The target here is a DUF1579 domain-containing protein from a Gemmatimonadota bacterium, and "DUF" marks a domain of unknown function. The binder is a minibinder of 69 residues. Every structure and every outcome described below was computed from modelled interfaces, and none was measured at the bench.

Target sequence: MSEIKSVVRSSLGLAAALALLIFPRPALGQQAQQSPCGDEAHRQFDFWVGTWEVSNAQGDVVGTNEISSILGGCVLLEEWQSAGPYAGKSLNMYDAANDKWHQTWVDNGGLLLELDGKLVDGNMVMKGRRPGQDGTEVLHRITWAPLEDGDVRQTWDTSGDDGQTWTTQFDGLYTPKE

Starting binder sequence: DDDDDDDNISYDDFMILIFAAFFGSDNSPSPDEIIERLQSIVDNNKRYSDFAKEILDYFKEFVKKKRKR

Predicted starting complex, target first:
């Protein structure tokens, strides 16, 4: 009776055959993928999406990084786990109202780092400021460069002289993990 | 007024030490200097002492491993 009515609805709903198979009817995640974050500007950082093994400039493996597209493509979530006890996460999004990319980084030492930036000659370049000891500011510049083979190079530089000279703090190569 | 002032470490200096310990570049402090600065945080910084100890222990083992090569 009620089961037969269900079967009849399935028969009447040939279009519902997939829906009954759950039915990748637009679930929340699928609807979000067709949301206001589907345009080309929101895809500028997609080259970073993946599961990565990260090596330093000397070739030592220093950690793994998982970057995933979440919230219907509006945000890239970074989950960093170093080879040691250090770990951190970031949220990355294109802020269309301000025409800027934003990253908020947090870690298991309680650091908060906020960066803004844009694509520059095919590389994502983000900058932020933090207070130095004597009231001066330290500039942070992080660059993600997509490489031809699909790898990603990431550098982190700091400047204590308002961007006139830079010291590289991190220079890492992302290669696909398996 | 440089990195040998161990009673005044800032959050930024600690962050740079963490990154030098794990990700180092040619411009990073020497391993012995990193160990010394991490030990100072362990000894003198109440907020970060336990976390700095974990970092220091890992970095000492990392340095031992590299020196075996």
């Amino acid at each position: 009776m009620s089961e037969i009515k269900s079967v009849v609805r399935s028969s009447l709903g040939l279009a519902a055959a997939l829906a009954l198979l759950i039915f990748p009817r637009p679930a929340l995640g699928q609807q979000a993928q067709q949301s206001p974050c589907g345009d080309e500007a929101h895809r500028q950082f997609d080259f970073w999406v993946g599961t990565w093994e990260v090596s330093n400039a000397q070739g030592d493996v220093v950690g793994t990084n998982e970057i995933s597209s979440i919230l219907g493509g509006c945000v890239l979530l970074e989950e960093w786990q170093s080879a040691g006890p250090y770990a951190g996460k970031s949220l990355n999004m294109y802020d269309a109202a301000n025409d800027k990319w934003h990253q908020t980084w947090v870690d298991n030492g309680g650091l908060l780092l906020e960066l803004d930036g844009k694509l520059v000659d095919g590389n994502m370049v983000m900058k932020g400021r933090r207070p130095g000891q004597d009231g001066t500011e330290v500039l942070h510049r992080i660059t993600w460069a997509p490489l031809e083979d699909g790898d990603v190079r990431q550098t982190w530089d700091t400047s204590g002289d308002d961007g006139q000279t830079w010291t590289t703090q991190f220079d890492g190569l992302y290669t696909p993990k398996e | 007024d440089d990195d040998d002032d161990d009673d005044n470490i800032s959050y930024d200096d600690f962050m740079i030490l963490i990154f030098a310990a794990f990700f180092g570049s040619d411009n990073s402090p020497s391993p012995d200097e990193i160990i010394e600065r991490l030990q100072s945080i362990v000894d003198n910084n109440k907020r970060y002492s336990d976390f700095a100890k974990e970092i220091l222990d890992y970095f000492k083992e990392f340095v031992k491993k590299k020196r075996k090569r």

In the model, the starting design laid two helices against the target. Helix 1 carried most of the greasy contact. The binder's Phe23 packed against the target's Val62, Trp80 and Phe170, its Phe19 against Tyr86 and Trp156, and its Phe22 against Ser82, Gly84, Pro85 and Tyr86. On the same helix, Asp12 formed a salt bridge with the target's Arg130. Helix 3 covered the neighboring loops: Phe51 lay on Tyr86, Asn108 and Gly109, Tyr58 on Ala83, Gly84 and Pro85, and Lys66 paired with the target's Asp60. Each trial changed one or more binder residues in the best design so far, here called the incumbent.

## Trial 1: tyrosine 58 to arginine

The binder's Tyr58, on helix 3, packed its ring against the target's Ala83, Gly84 and Pro85. The edit put a long, positively charged side chain there instead. With it, binding was predicted to go down, so the incumbent stayed. The model could not settle where Arg58 should sit. A likely reason is that a flexible charged chain replaces a flat ring poorly on a small, mostly nonpolar patch.

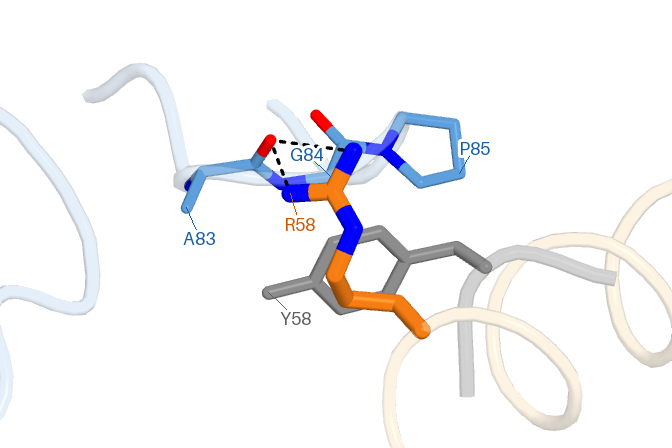
Close-up of tyrosine 58 to arginine, with the old side chain in gray, the new one in orange and the target's Ala83, Gly84 and Pro85 in blue. The close-ups each come from a single predicted structure, whose polar contacts are dashed; the text follows the consensus of the predictions, so the two can differ.

## Trial 2: isoleucine 18 to methionine, serine 28 to aspartate, phenylalanine 51 to tryptophan

Ile18, on helix 1, packed on the target's Tyr86. Ser28, in a loop, had no steady contact. Phe51, on helix 3, packed on Tyr86, Asn108 and Gly109. The triple variant was predicted to bind less avidly than the incumbent, and none of its edits was kept. Yet Met18 still met Tyr86, Asp28 still touched nothing steadily, and Trp51 kept all of Phe51's contacts while adding Pro85. The contacts do not explain the drop, and the trial cannot say which edit caused it.

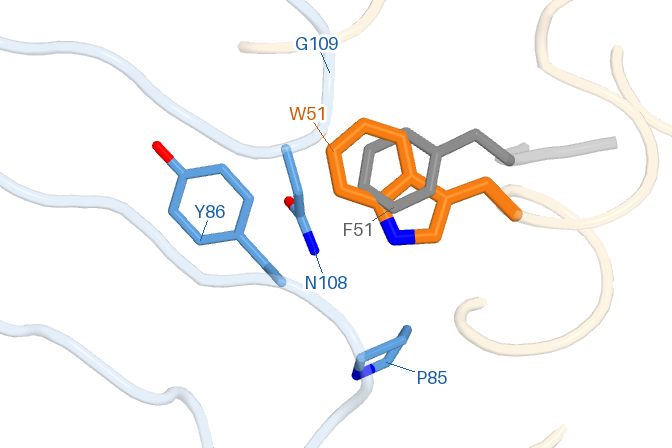
Close-up of phenylalanine 51 to tryptophan, with the target's Pro85, Tyr86, Asn108 and Gly109.

## Trial 3: phenylalanine 51 to tyrosine

This edit returned to Phe51, and to its packing on the target's Tyr86, Asn108 and Gly109, by adding a single hydroxyl to the ring. It likely made a looser binder than the incumbent, according to the model, and was dropped. Tyr51 had no clearly defined position. The added polar group may be unwelcome where a plain ring had packed.

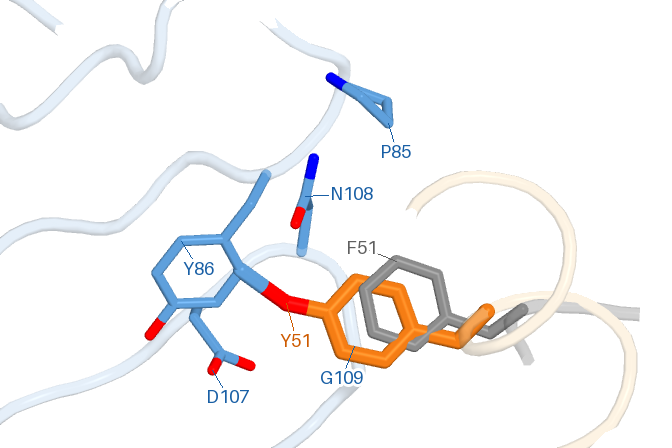
Close-up of phenylalanine 51 to tyrosine, with the target's Pro85, Tyr86, Asp107, Asn108 and Gly109.

## Trial 4: phenylalanine 23 to lysine, tyrosine 58 to glycine

Phe23, on helix 1, packed on the target's Val62, Trp80 and Phe170, while Tyr58 covered Ala83, Gly84 and Pro85. One edit swapped an aromatic ring for a charged chain, and the other removed a side chain entirely. Binding was predicted to go down with the pair in place, and the incumbent stayed. Neither new residue was placed with confidence. Losing two rings from greasy contacts probably hurt, though their shares cannot be separated.

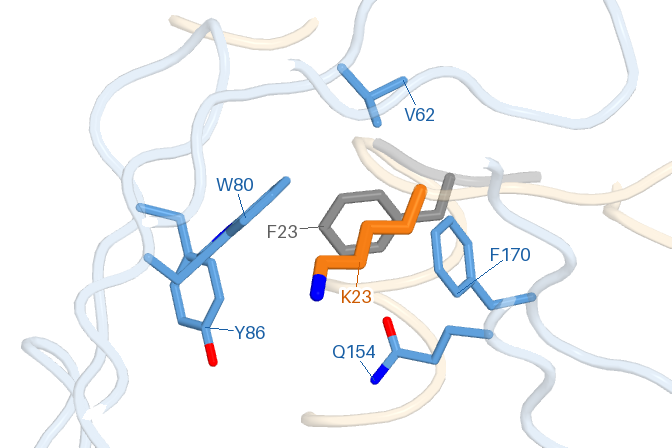
Close-up of phenylalanine 23 to lysine, with the target's Val62, Trp80, Tyr86, Gln154 and Phe170.

## Trial 5: phenylalanine 22 to leucine

Phe22, on helix 1, packed on the target's Ser82, Gly84, Pro85 and Tyr86. Leucine keeps the greasy character but is smaller and has no ring. The leucine 22 variant was predicted to bind far less avidly than the incumbent, and was set aside. Its side chain could not be placed reliably. The lost size and aromatic surface are a plausible cause.

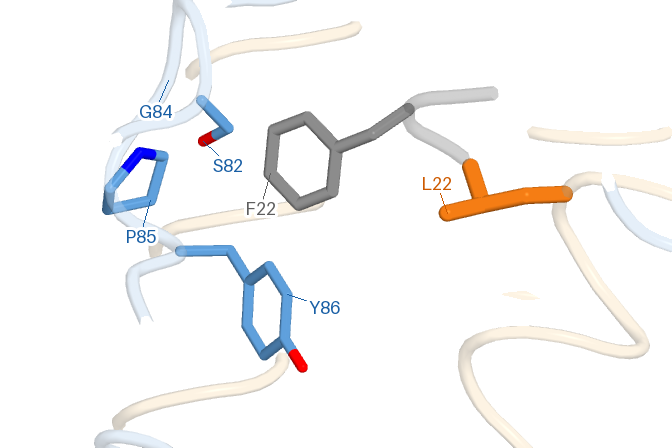
Close-up of phenylalanine 22 to leucine, the variant laid onto the earlier design's pose, with the target's Ser82, Gly84, Pro85 and Tyr86.

## Trial 6: tyrosine 11 to leucine, serine 25 to alanine, tyrosine 58 to tryptophan

Tyr11, on helix 1, only grazed the target's Arg130. Ser25, in a loop, used its side chain to hydrogen-bond to the backbone of Thr168. Tyr58 still packed on Ala83, Gly84 and Pro85. Together the three edits likely made a tighter binder than the incumbent, by the model's estimate, and all three were carried forward. Leu11 now packed on the target's Gly110 and Leu111, and Ala25 made a hydrogen bond through its own backbone to Gln58. Trp58 kept the old packing and added a side-chain hydrogen bond to the backbone of Ala83. The new contacts fit the gain, but it belongs to the set and not to any one edit.

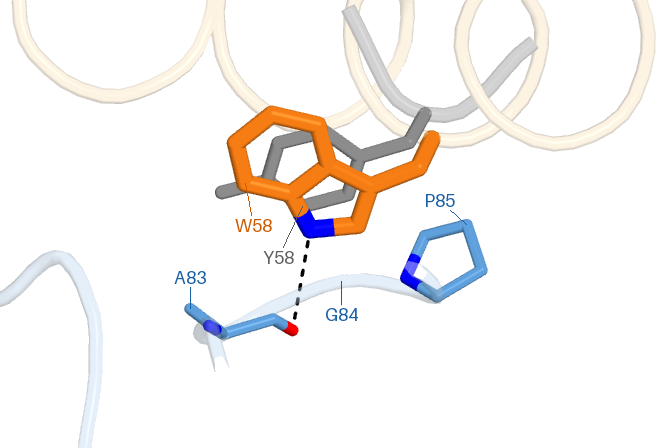
Close-up of tyrosine 58 to tryptophan, with the target's Ala83, Gly84 and Pro85.

## Trial 7: aspartate 13 to glycine, isoleucine 55 to valine

Asp13, on helix 1, hydrogen-bonded to the target's Gln133 and packed against it. Ile55, on helix 3, packed on Pro85. With both edits, binding was predicted to go up, and both were carried forward. Gly13 merely brushed Gln133, while Val55 still packed on Pro85. Elsewhere, the binder's Asp12 gained packing on Pro131 and Phe22 regained a contact with Pro85. Those gains may have outweighed the lost hydrogen bond, but the trial does not show which edit mattered.

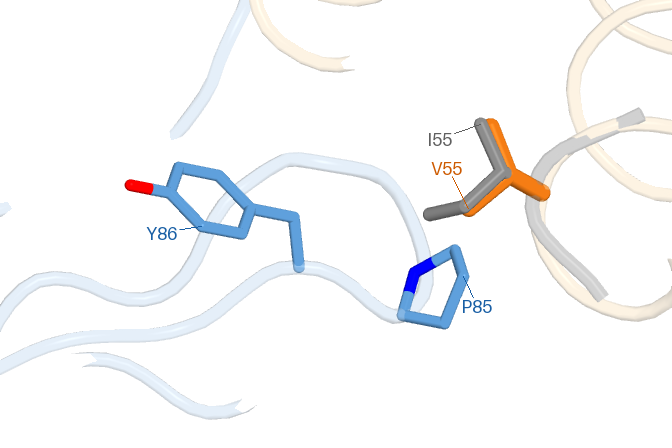
Close-up of isoleucine 55 to valine, with the target's Pro85 and Tyr86.

## Trial 8: serine 10 to leucine

Ser10, in the loop before helix 1, made slight contact with the target's Gly132 and Gln133. The leucine 10 variant was predicted to bind far less avidly than the incumbent, which stayed in place. Leu10 found no steady partner, and the whole pose shifted. Ile9 gained Gln133, but Asp12 lost Pro131, Met15 lost Gly109 and Phe22 lost Pro85. The bulkier, greasy side chain probably fits poorly at this spot.

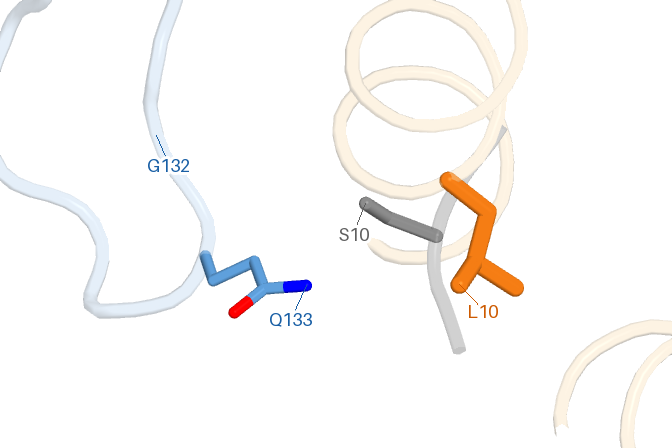
Close-up of serine 10 to leucine, with the target's Gly132 and Gln133.

## Trial 9: phenylalanine 19 to leucine, phenylalanine 23 to glutamine, aspartate 26 to asparagine

Phe19 packed on the target's Tyr86, Leu111 and Trp156, and Phe23 on Val62, Trp80, Tyr86 and Phe170. Asp26, in a loop, barely reached Gln58. The three edits likely made a much looser binder than the incumbent, in the model's view, and none was kept. No new side chain had a dependable position. Removing two aromatic rings from a greasy part of the interface is the likeliest reason, with the individual effects unresolved.

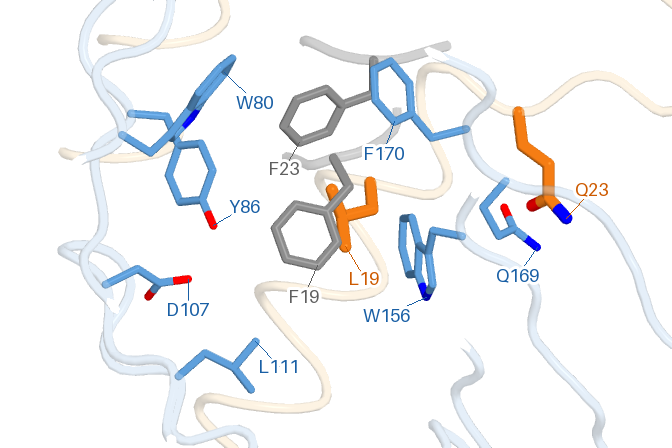
Close-up of phenylalanine 23 to glutamine and phenylalanine 19 to leucine, the variant laid onto the earlier design's pose, with the target's Trp80, Tyr86, Asp107, Leu111, Trp156, Gln169 and Phe170.

## Trial 10: leucine 11 to isoleucine, aspartate 12 to glutamate, valine 55 to tyrosine

Leu11 packed on the target's Gly110 and Leu111. Asp12 held its salt bridge with Arg130 and packed on Pro131, and Val55 packed on Pro85. With these edits, binding was predicted to go down sharply, and the incumbent stayed. Ile11 kept its contacts, and Glu12 kept the salt bridge but lost Pro131. Tyr55 added Tyr86, while Phe51 lost that same residue. Crowding from the larger Tyr55 is possible, but the trial cannot isolate it.

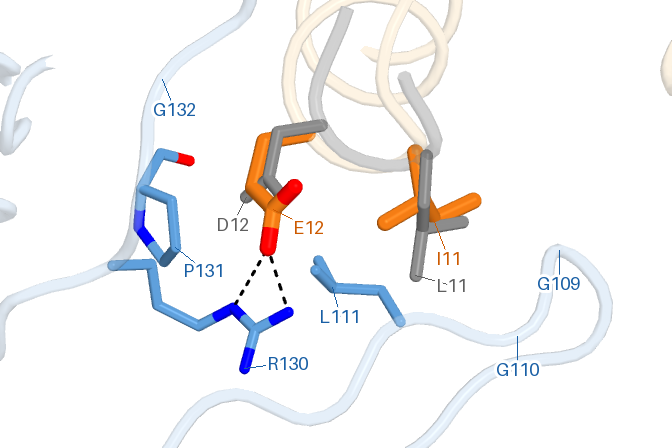
Close-up of aspartate 12 to glutamate and leucine 11 to isoleucine, with the target's Gly109, Gly110, Leu111, Arg130, Pro131 and Gly132.

## Trial 11: asparagine 8 to aspartate, aspartate 12 to asparagine

Asn8, in the leading loop, had no steady contact in the incumbent. Asp12 paired with the target's Arg130 and packed on Pro131. The double variant was predicted to bind far less avidly than the incumbent, and neither edit was kept. Asp8 just grazed Gln133. Asn12 hydrogen-bonded to Arg130 and to the backbone of Pro131, but having no charge it could not form the salt bridge. That loss is a reasonable suspect, though two edits changed at once.

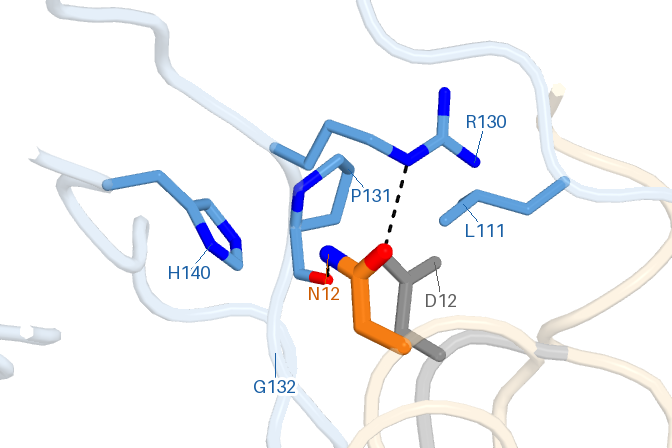
Close-up of aspartate 12 to asparagine, with the target's Leu111, Arg130, Pro131, Gly132 and His140.

## Trial 12: asparagine 8 to threonine, phenylalanine 51 to methionine, tryptophan 58 to methionine

Asn8 again started without a steady contact. Phe51 packed on the target's Pro85, Tyr86, Asn108 and Gly109, and Trp58 packed on Ala83, Gly84 and Pro85 while hydrogen-bonding to the backbone of Ala83. This combination likely made a much looser binder than the incumbent, as modelled, and was dropped. None of the three new side chains was placed with confidence. Methionine is greasy but has no ring, and it cannot replace tryptophan's hydrogen bond.

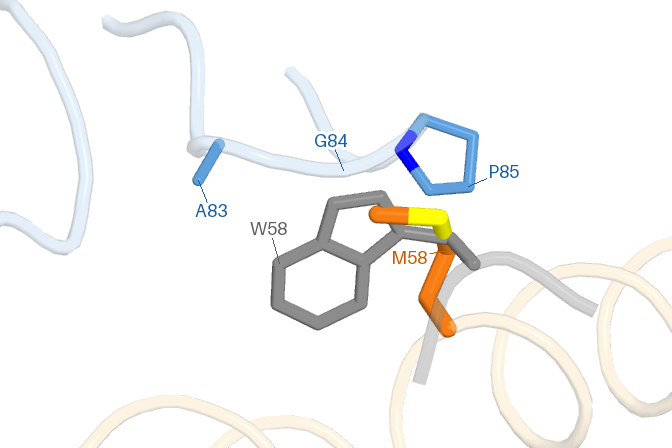
Close-up of tryptophan 58 to methionine, with the target's Ala83, Gly84 and Pro85.

## Trial 13: phenylalanine 51 to leucine

Here Phe51, with its packing on the target's Pro85, Tyr86, Asn108 and Gly109, was changed alone. Binding was predicted to go down by a wide margin, and the incumbent stayed. Leu51 only skimmed Asn108 and Gly109, and Ile9's new contact with Gln133 did not make up for it. The smaller, ringless side chain probably gives up too much surface.

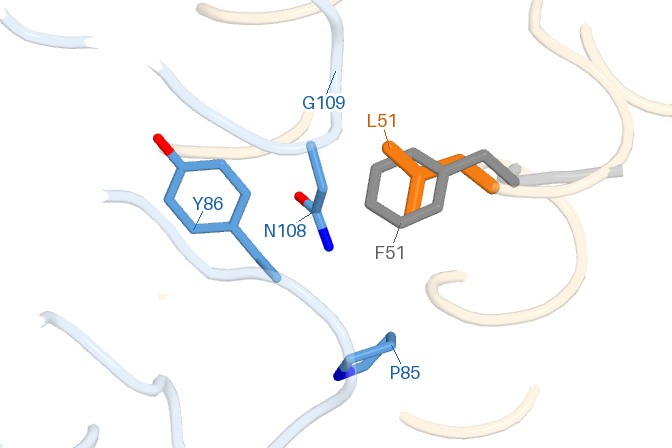
Close-up of phenylalanine 51 to leucine, with the target's Pro85, Tyr86, Asn108 and Gly109.

## Trial 14: phenylalanine 22 to glutamate

Phe22 packed on the target's Ser82, Gly84, Pro85 and Tyr86. This edit replaced the ring with a negatively charged chain. The glutamate 22 variant was predicted to bind more avidly than the incumbent, and the edit was carried forward. Glu22 hydrogen-bonded through its side chain to the backbone of Gly84 and Tyr86, and still packed on both residues. Those polar contacts may repay the lost greasy ones, something leucine could not do in trial 5.

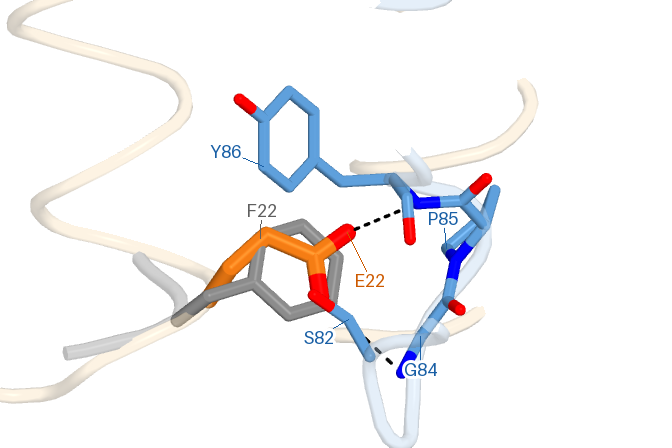
Close-up of phenylalanine 22 to glutamate, with the target's Ser82, Gly84, Pro85 and Tyr86.

## Trial 15: isoleucine 18 to phenylalanine, phenylalanine 23 to tryptophan

Ile18 packed on the target's Tyr86. Phe23 packed on Val62, Trp80, Tyr86 and Phe170, and its backbone hydrogen-bonded to Asn56. The pair of edits likely made a much looser binder than the incumbent, the model suggested, and neither was kept. Phe18 still met Tyr86, and Trp23 lost only that residue. The pose shifted, however: Leu11 lost Gly110, and Met15 traded Tyr86 and Gly109 for Trp156. Two larger side chains may have pushed the helix out of place.

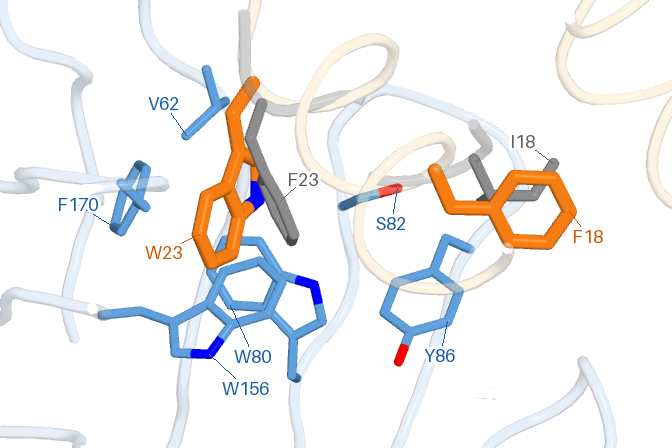
Close-up of phenylalanine 23 to tryptophan and isoleucine 18 to phenylalanine, with the target's Val62, Trp80, Ser82, Tyr86, Trp156 and Phe170.

## Trial 16: isoleucine 16 to aspartate, phenylalanine 59 to tyrosine

Neither Ile16, on helix 1, nor Phe59, on helix 3, had a steady contact with the target in the incumbent. With both edits, binding was predicted to stay flat, and the incumbent was retained. Asp16 and Tyr59 also lacked steady contacts. Ser10 gained a backbone hydrogen bond to the target's Gln133, and Asn27 gained packing on Thr167, without a predicted benefit.

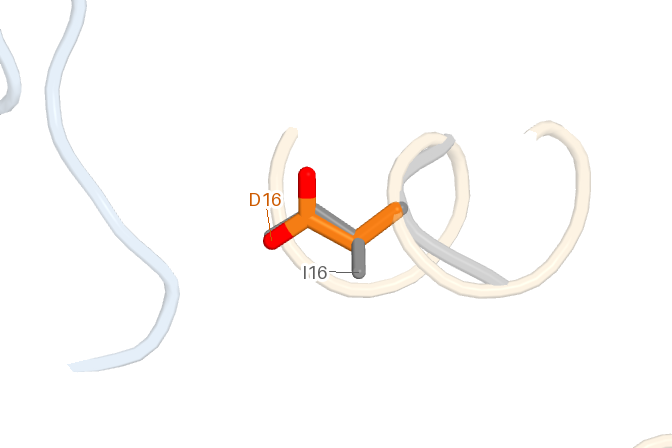
Close-up of isoleucine 16 to aspartate, with no target residue close enough to be drawn.

## Trial 17: aspartate 7 to glycine

Asp7, in the leading loop, had no steady contact with the target. The glycine 7 variant was predicted to bind about as well as the incumbent, and was not carried forward. Gly7 had no steady contact either, which fits the small effect.

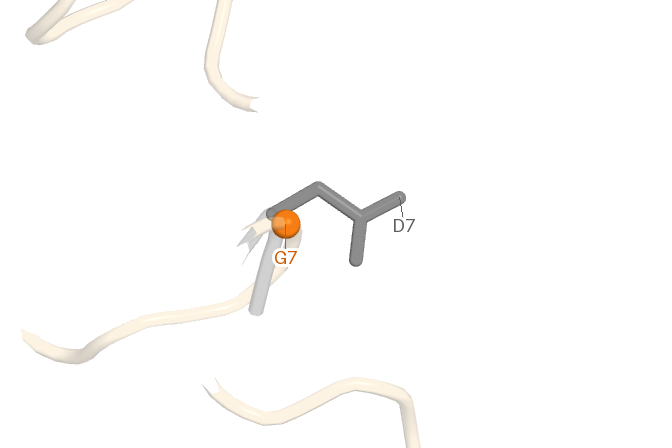
Close-up of aspartate 7 to glycine, with no target residue close enough to be drawn.

## The final design

The best design overall was the incumbent from trial 14. It carries leucine 11, glycine 13, glutamate 22, alanine 25, valine 55 and tryptophan 58, and was predicted to bind far better than the start.

Final binder sequence: DDDDDDDNISLDGFMILIFAAEFGADNSPSPDEIIERLQSIVDNNKRYSDFAKEVLDWFKEFVKKKRKR

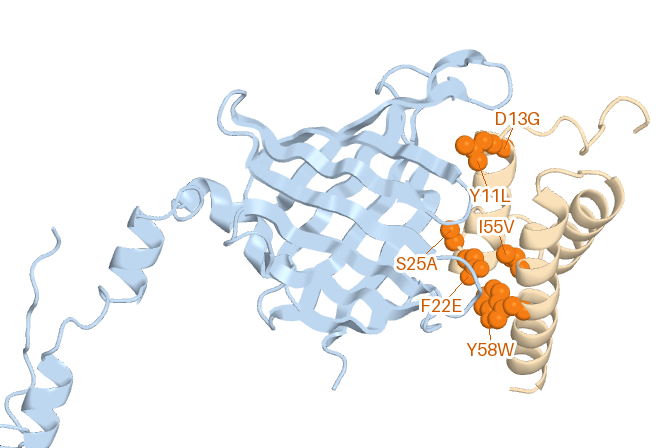
The whole final complex, with the target in pale blue, the binder in pale orange and the side chains that differ from the start as orange spheres.

## What this target wants from a binder

The predictions favor aromatic side chains at two places above all. Position 51 should stay phenylalanine: tyrosine and leucine both did worse alone, and tryptophan and methionine did worse in combinations. Position 23 also looks best as phenylalanine, set among the target's Val62, Trp80, Tyr86 and Phe170, although lysine, glutamine and tryptophan were each tried only alongside other edits. Phe19 probably belongs with them, on the same kind of evidence.

Position 58 suits a large ring over Ala83, Gly84 and Pro85. Arginine did worse alone, and tryptophan came in with a winning set, so its own share is unproven. Position 22 is subtler: glutamate, which can hydrogen-bond to the target's backbone, was favored over phenylalanine, while leucine fared badly.

At position 12, the predictions favor keeping aspartate opposite the target's Arg130, though both replacements arrived with other changes. Leu11 and Val55 sit in the best design, again without isolated proof. The things to avoid are a leucine at position 10, small or flexible replacements for the key rings, and the assumption that more contacts always mean a better prediction. Positions 7, 16 and 59, which lie away from the target, appear tolerant of the changes tried.